A minibinder against a glutamate--tRNA ligase family protein

A phenylalanine on a beta strand lay at the heart of this site, on a glutamate--tRNA ligase family protein from Bacilli (possibly one domain of it). Everything said here about binding, structures and outcomes alike, came from computed predictions rather than measurements.

Target: GGEPYTIRMRVPENVTYEFEDLVRGPVTFESKDIGDWVLVKANGIPTYNYAVVLDDHFMEISHVFRGEEHLSNTPKQMMIFDAFGWEYPRFGHMTLIIN

Starting binder, 94 residues: GLRLRIDFEIRDRNGRVLAEFSVVLPDANAGIVVRIPKVNVERARVETIGPNRLRLILETDDDPDPPPPDPVDQVVVFIELDDDGSLNIRIKLR

The predicted pose of the binder on its target:
Amino acid sequence: GGEPYTIRMRVPENVTYEFEDLVRGPVTFESKDIGDWVLVKANGIPTYNYAVVLDDHFMEISHVFRGEEHLSNTPKQMMIFDAFGWEYPRFGHMTLIIN
Amino acid sequence: GLRLRIDFEIRDRNGRVLAEFSVVLPDANAGIVVRIPKVNVERARVETIGPNRLRLILETDDDPDPPPPDPVDQVVVFIELDDDGSLNIRIKLR
Repeated sequence: GGEPYTIRMRVPENVTYEFEDLVRGPVTFESKDIGDWVLVKANGIPTYNYAVVLDDHFMEISHVFRGEEHLSNTPKQMMIFDAFGWEYPRFGHMTLIIN
Repeated sequence: GLRLRIDFEIRDRNGRVLAEFSVVLPDANAGIVVRIPKVNVERARVETIGPNRLRLILETDDDPDPPPPDPVDQVVVFIELDDDGSLNIRIKLR
């Protein structure tokens, strides 16, 4: 392209994102609580959630267990998987004190 | 510094522990790959069992008489712990 630009994920209105977390049980996020967000930066580098989805997909990851601080990233990652028609891994979010 | 201990349990469909072992990660940027001999794992679960300690449970779907391990049939567990304590455990079952 001629000039730098970002690629943004448009969040659909009135959508509920839900999944069965392997640790916490059912988890729900409403689209109204997830604003539009940047998918690819102007310099062409994927943002964190996009990079994670790409890595997990191409590594054929079936299960992801991570700290609860990552819980709110899940709907953003689900949007990316959905956009590519890819299956989600199973997610589990833990409460763990490290440090 | 702090350490993270991960207790691995391989269980049959009835919850019986078939094998167990532990790995310990250092308290700084650490990444390890754990390769587990061929096991037909259907499900993975995690339990937090204390500060800096968790149990990773891999449940098999059958039969205690599996063929010898094959690299393409190994369960692979990628574990990353960064210096701010962010933990990510990713499992490939295929």

The binder's last strand paired with the target's Ser62 to Gly67. That phenylalanine, target Phe65, was covered by binder Ala44, Val46, Leu56, Ile89 and Ile91, with target Met94, Leu96 and Ile98 extending the hydrophobic surface. Every swap below was made in the binder, on the current lead.

Step 1. The swaps p.Leu54Phe + p.Leu87Met + p.Ile89Tyr replaced two leucines touching target Met94 and an isoleucine lying against target Phe65. Predicted affinity was much lower. No reliable pose emerged, perhaps because two new rings crowded the paired sheets.

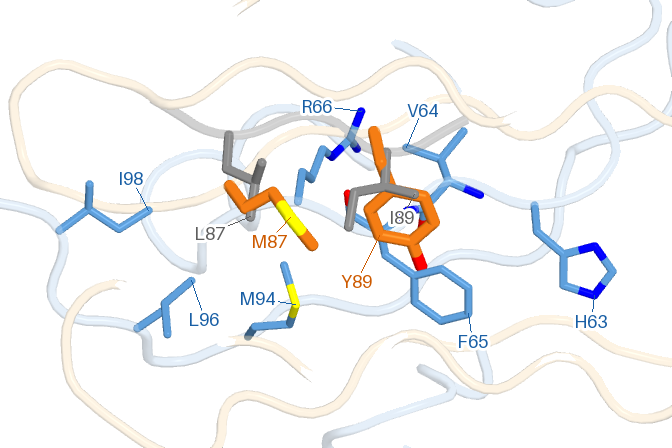
The p.Leu87Met + p.Ile89Tyr variant overlaid on the earlier pose near target Phe65 and Met94, with old side chains gray, new ones orange and target residues blue. In every panel, a dashed line is a polar contact in that particular model; the text goes by what most predictions agree on, which may be fewer bonds.

Step 2. In p.Gly50Ala + p.Leu87Val, the glycine had grazed target Leu96, while the leucine had touched target Met94 and hydrogen-bonded through its backbone to target Gly67. The variant was expected to be a far weaker binder. Val87 kept that bond and moved to target Leu96, but binder Asn52 and Ser86 lost their hydrogen bonds to target Ile97 and His70. Either swap could have been responsible.

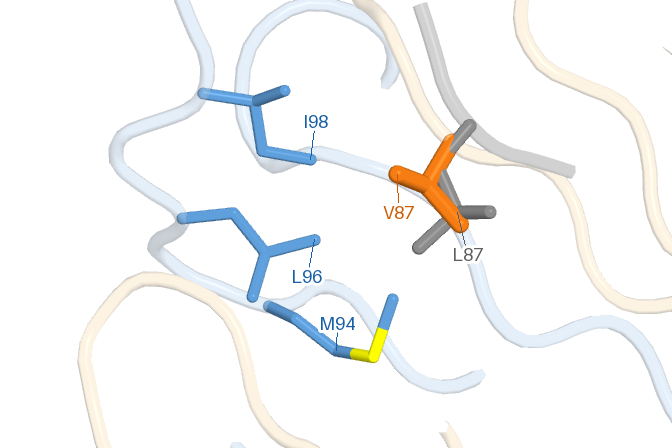
The p.Leu87Val swap beside target Met94, Leu96 and Ile98.

Step 3. Next, p.Ala19Arg + p.Ala30Ser + p.Lys38Arg altered three residues without lasting target contacts. Predicted affinity was higher, and this became the current lead. The new side chains also stayed clear of the target, so contacts did not explain the gain.

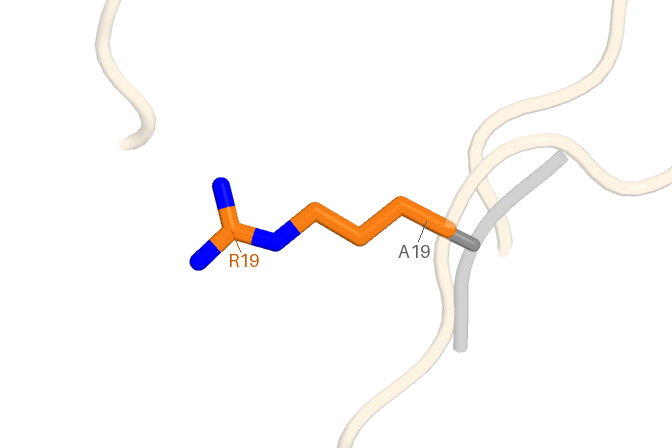
The p.Ala19Arg swap, with no target residue near enough to draw.

Step 4. Before p.Phe78Gln + p.Ile89Leu, the ring had rested on target Met59 and Ile61, and the isoleucine on target Phe65. The pair was expected to reduce affinity. Leu89 preserved its contacts, whereas Gln78 reached only Met59, suggesting that a polar amide covered this hydrophobic patch less well.

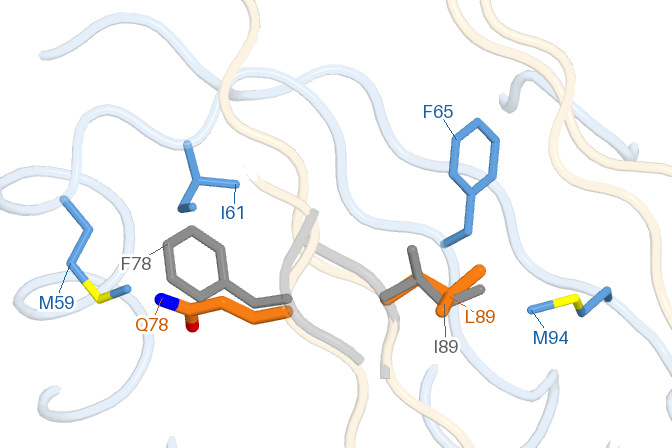
The p.Phe78Gln + p.Ile89Leu swaps with target Met59, Ile61, Phe65 and Met94.

Step 5. The swaps p.Gly31Gln + p.Glu80Lys involved positions with no persistent hold on the target. Predicted affinity was essentially unchanged, and the current lead stayed. Neither new residue engaged the target, which probably explained why even a charge reversal was tolerated.

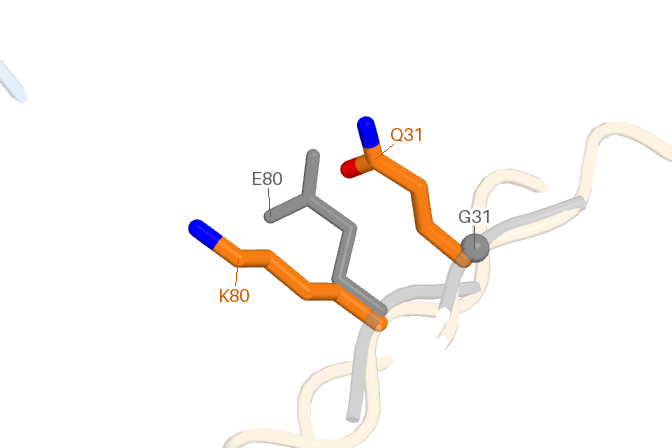
The p.Gly31Gln + p.Glu80Lys swaps, with no target residue within drawing range.

Step 6. With p.Leu56Ala + p.Leu93Tyr, the binder exchanged one leucine on target Phe65 and another on target Ser62 and His63. By the score it was greatly inferior. The complex could not be placed with confidence; alanine may have left a gap over Phe65, or tyrosine may have been too bulky.

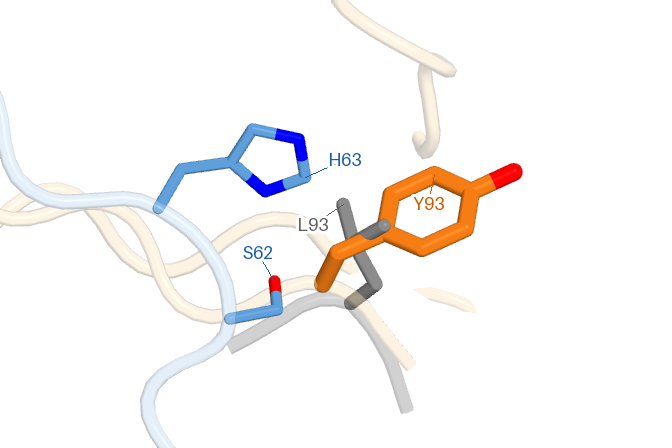
The p.Leu93Tyr swap next to target Ser62 and His63.

Step 7. In p.Ala44Thr + p.Val46Phe + p.Asn52Leu, the alanine had touched target His63 and Phe65, the valine target Phe65 and Met94, and the asparagine target Ile97 and Ile98. These swaps were expected to reduce affinity sharply. Phe46 kept both partners, but Thr44 left Phe65, Leu52 lacked the backbone bond to Ile97, and binder Leu54 came off Met94. The larger side chains may have wedged the sheets apart.

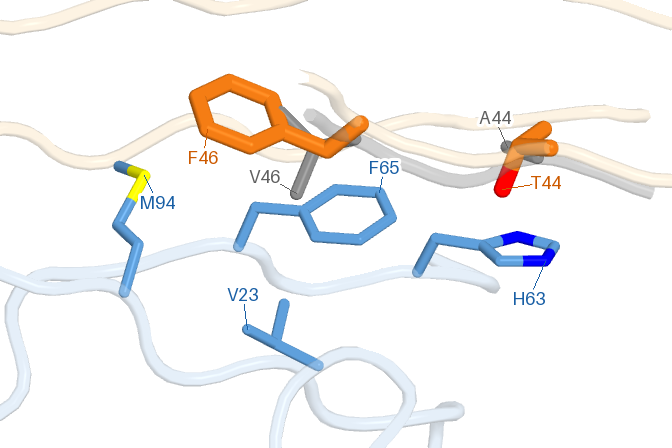
The p.Ala44Thr + p.Val46Phe swaps among target Val23, His63, Phe65 and Met94.

Step 8. The pair p.Leu54Trp + p.Ile89Gln replaced side chains packed against target Met94 and Phe65, respectively. A much weaker binder was predicted. It had no dependable pose, plausibly because the indole needed too much room or the amide was buried without a partner.

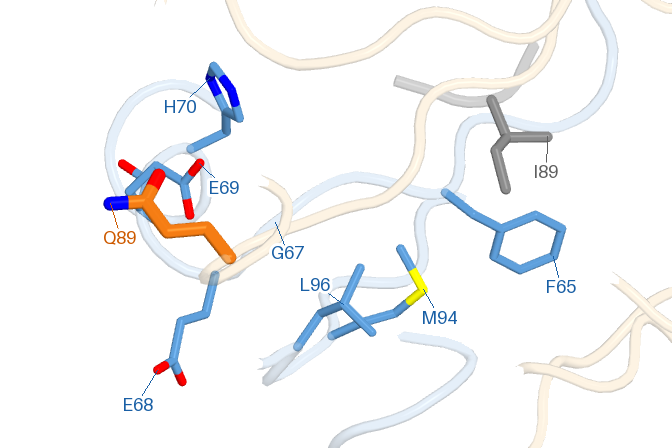
The p.Ile89Gln variant superposed on the earlier pose, near target Phe65, Met94 and Leu96.

Step 9. For p.Leu87Val + p.Asn88Val, the leucine had sat on target Met94 and Leu96, while the asparagine only brushed target Val64, Phe65 and Arg66. The combination was expected to enhance affinity and became the current lead. Val87 kept its contacts and added target Ile98, and Val88 packed against target Arg66 and His70. Beta-branched residues favor strands, which may have steadied the pairing. Val87 had also appeared in step 2, so its companion swap or background evidently mattered.

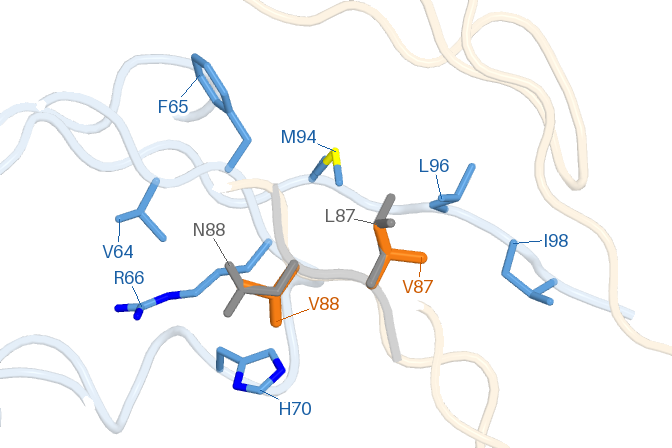
The p.Leu87Val + p.Asn88Val swaps with target Arg66, His70, Met94, Leu96 and Ile98.

Step 10. The swaps p.Gln74Gly + p.Val87Pro + p.Val88Asn changed a glutamine outside the interface and both new valines, one bonded to target Gly67, the other against target Arg66 and His70. Predicted affinity was lower. Pro87 lost the Gly67 bond, as suited a residue without a backbone NH, and Asn88 made only glancing contact. Both probably loosened the strand.

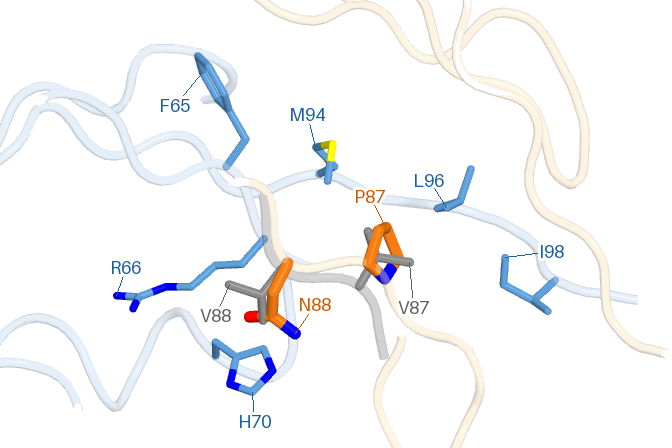
The p.Val87Pro + p.Val88Asn swaps near target Arg66, His70, Met94 and Leu96.

Step 11. In p.Arg19Ala + p.Val87Pro, the arginine had made no regular target contact, while the valine had bonded to target Gly67 and touched target Met94, Leu96 and Ile98. The variant was far inferior by the score. Pro87 retained only Leu96, and binder Asp82 and Asp84 came near the like charge of target Glu69. Broken strand pairing again seemed likely, although losing Arg19 may have contributed.

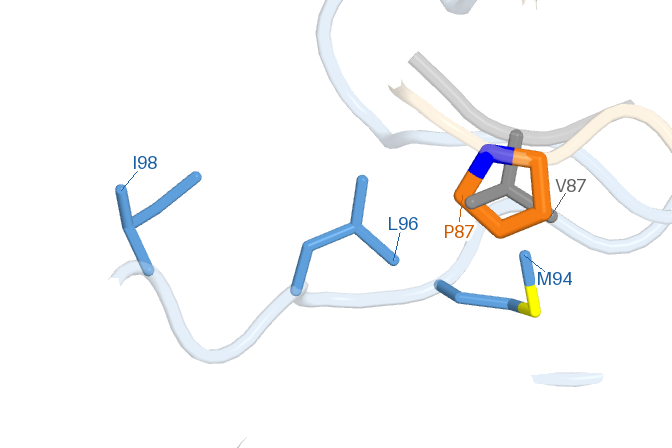
The p.Val87Pro swap facing target Met94, Leu96 and Ile98.

Step 12. With p.Ile32Lys + p.Leu93Val, the swaps fell on an isoleucine that did not engage the target and a leucine against target Ser62 and His63. This design was expected to be a stronger binder and took over as the current lead. Lys32 made no lasting contact and Val93 touched only Ser62, leaving the gain unexplained by contacts.

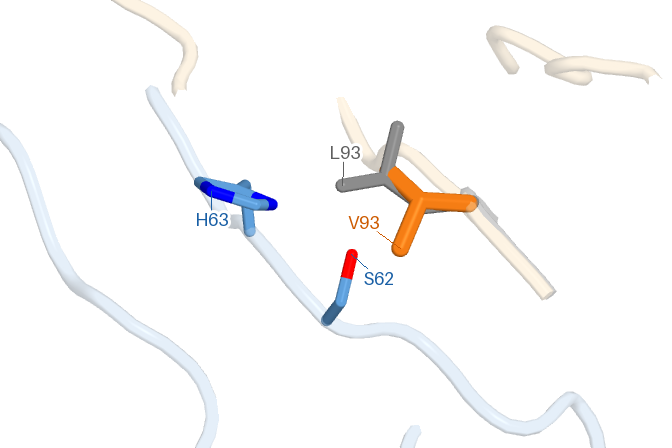
The p.Leu93Val swap beside target Ser62 and His63.

Step 13. Before p.Gly50Ser + p.Val88Asp, the glycine had skimmed target Leu96 and the valine had leaned on target Arg66 and His70. Predicted affinity came out lower. Asp88 scarcely reached either and formed no salt bridge, suggesting that packing mattered more there than charge. As with alanine at 50, binder Asn52 lost its bond to target Ile97.

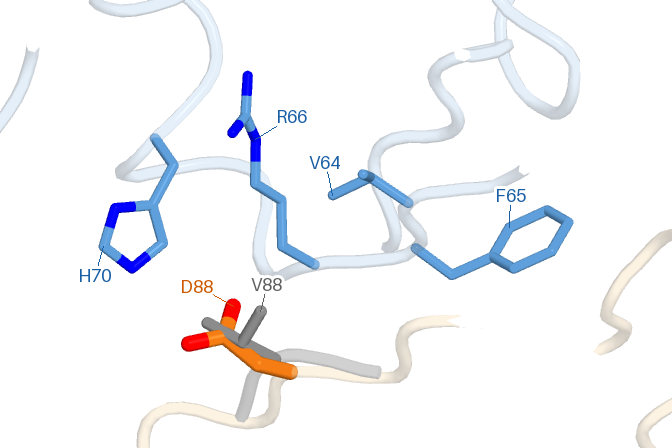
The p.Val88Asp swap with target Val64, Phe65, Arg66 and His70.

Step 14. The pair p.Val87Asp + p.Ile89Leu replaced the valine on target Met94 and Leu96 and the isoleucine on target Phe65. It was expected to reduce affinity severely. No trustworthy pose remained. Since Leu89 had held its contacts in step 4, a carboxylate forced onto hydrophobic surface was the likelier cause.

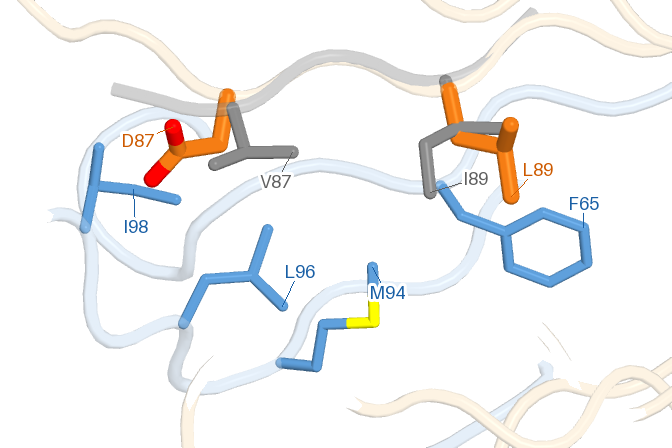
The p.Val87Asp + p.Ile89Leu swaps near target Phe65, Met94, Leu96 and Ile98.

Step 15. In p.Leu2Met + p.Arg43Asn, the leucine had touched target Ile98 and Asn99, and the arginine had just reached target His63. The score rated the variant about equal, so the current lead stood. Met2 kept only Ile98, while Asn43 hydrogen-bonded to the target's Arg90; these peripheral changes may have been minor or offsetting.

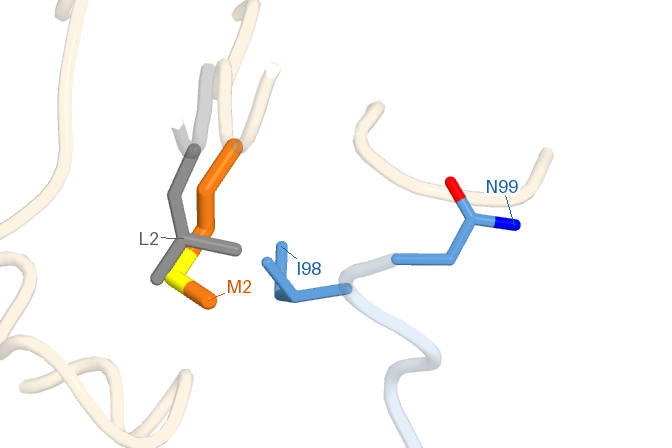
The p.Leu2Met swap alongside target Ile98 and Asn99.

Step 16. The swaps p.Gly50Leu + p.Arg94Glu changed residues in faint contact with target Leu96 and Glu60, respectively. Predicted affinity was far lower. Neither replacement engaged the target, binder Thr48 left Leu96, and binder Asn52 lost target Ile97 and Ile98. All three replacements of Gly50 had accompanied loss of the Ile97 bond, suggesting that this segment needed glycine's backbone freedom. Glu94 may also have been repelled by Glu60.

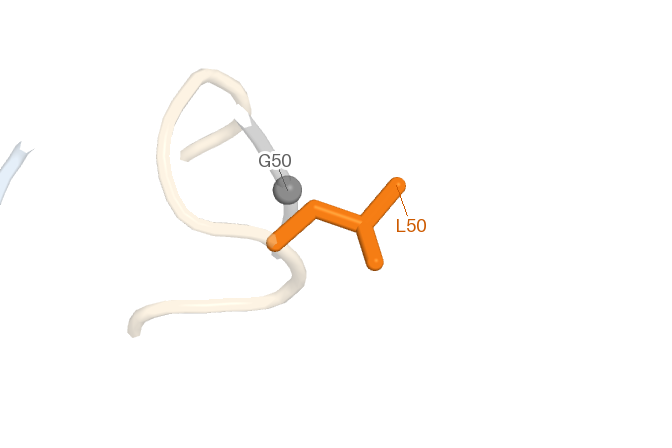
The p.Gly50Leu swap, with no target residue close enough to show.

Step 17. With p.Leu2Phe + p.Leu54Gln + p.Val88Thr, the outgoing residues had touched target Ile98 and Asn99, Met94 and Leu96, and Arg66 and His70, in that order. The result was expected to be a much weaker binder. Phe2 disengaged, Thr88 kept only Arg66, and Gln54 traded Met94 for a hydrogen bond to the backbone of target Ile97. Binder Val46 also left target Phe65, so the sheet had probably shifted, with new bonds failing to repay lost packing.

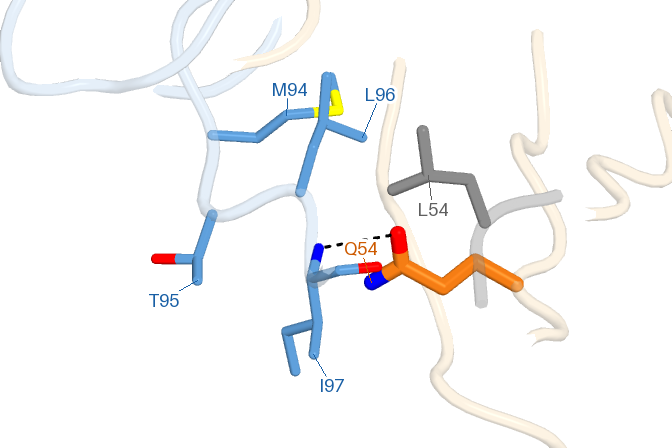
The p.Leu54Gln swap with target Met94, Thr95, Leu96 and Ile97.

The best design came from step 12 and carried p.Ala19Arg + p.Ala30Ser + p.Ile32Lys + p.Lys38Arg + p.Leu87Val + p.Asn88Val + p.Leu93Val. Its predicted affinity was far higher than the starting binder's, and its interface was modelled with confidence.

Final binder: GLRLRIDFEIRDRNGRVLREFSVVLPDANSGKVVRIPRVNVERARVETIGPNRLRLILETDDDPDPPPPDPVDQVVVFIELDDDGSVVIRIKVR

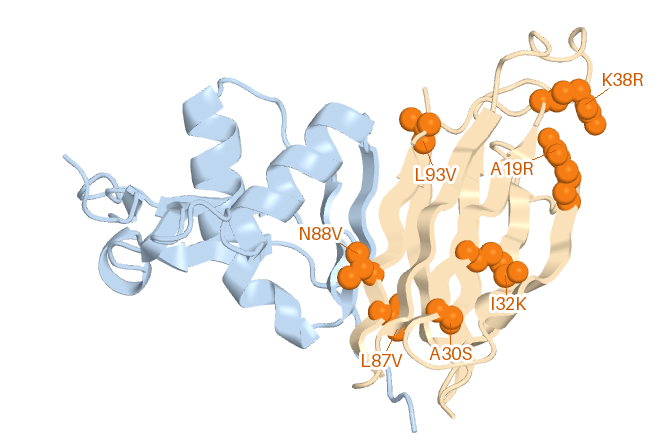
The whole final complex, with the target pale blue, the binder pale orange and side chains differing from the start as orange spheres.

For this target, the predictions favored an unbroken strand pairing through binder Val87, Ile89 and Ile91, backed by compact nonpolar side chains. Binder Ala44, Val46, Leu54 and Leu56 completed the cover over target Phe65 and Met94, while Val88 suited target Arg66 and His70, and Phe78 suited target Met59 and Ile61. At the margins, the best design kept Gly50, the Asn52 backbone bond to target Ile97, and salt bridges from binder Arg90 and Lys92 to target Asp56 and Glu60. Although no swap was tested alone, the predictions disfavored designs with new aromatic rings at binder positions 46, 54, 89 or 93, polar side chains at 54, 78 or 87 to 89, proline at 87, or any replacement tried for Gly50.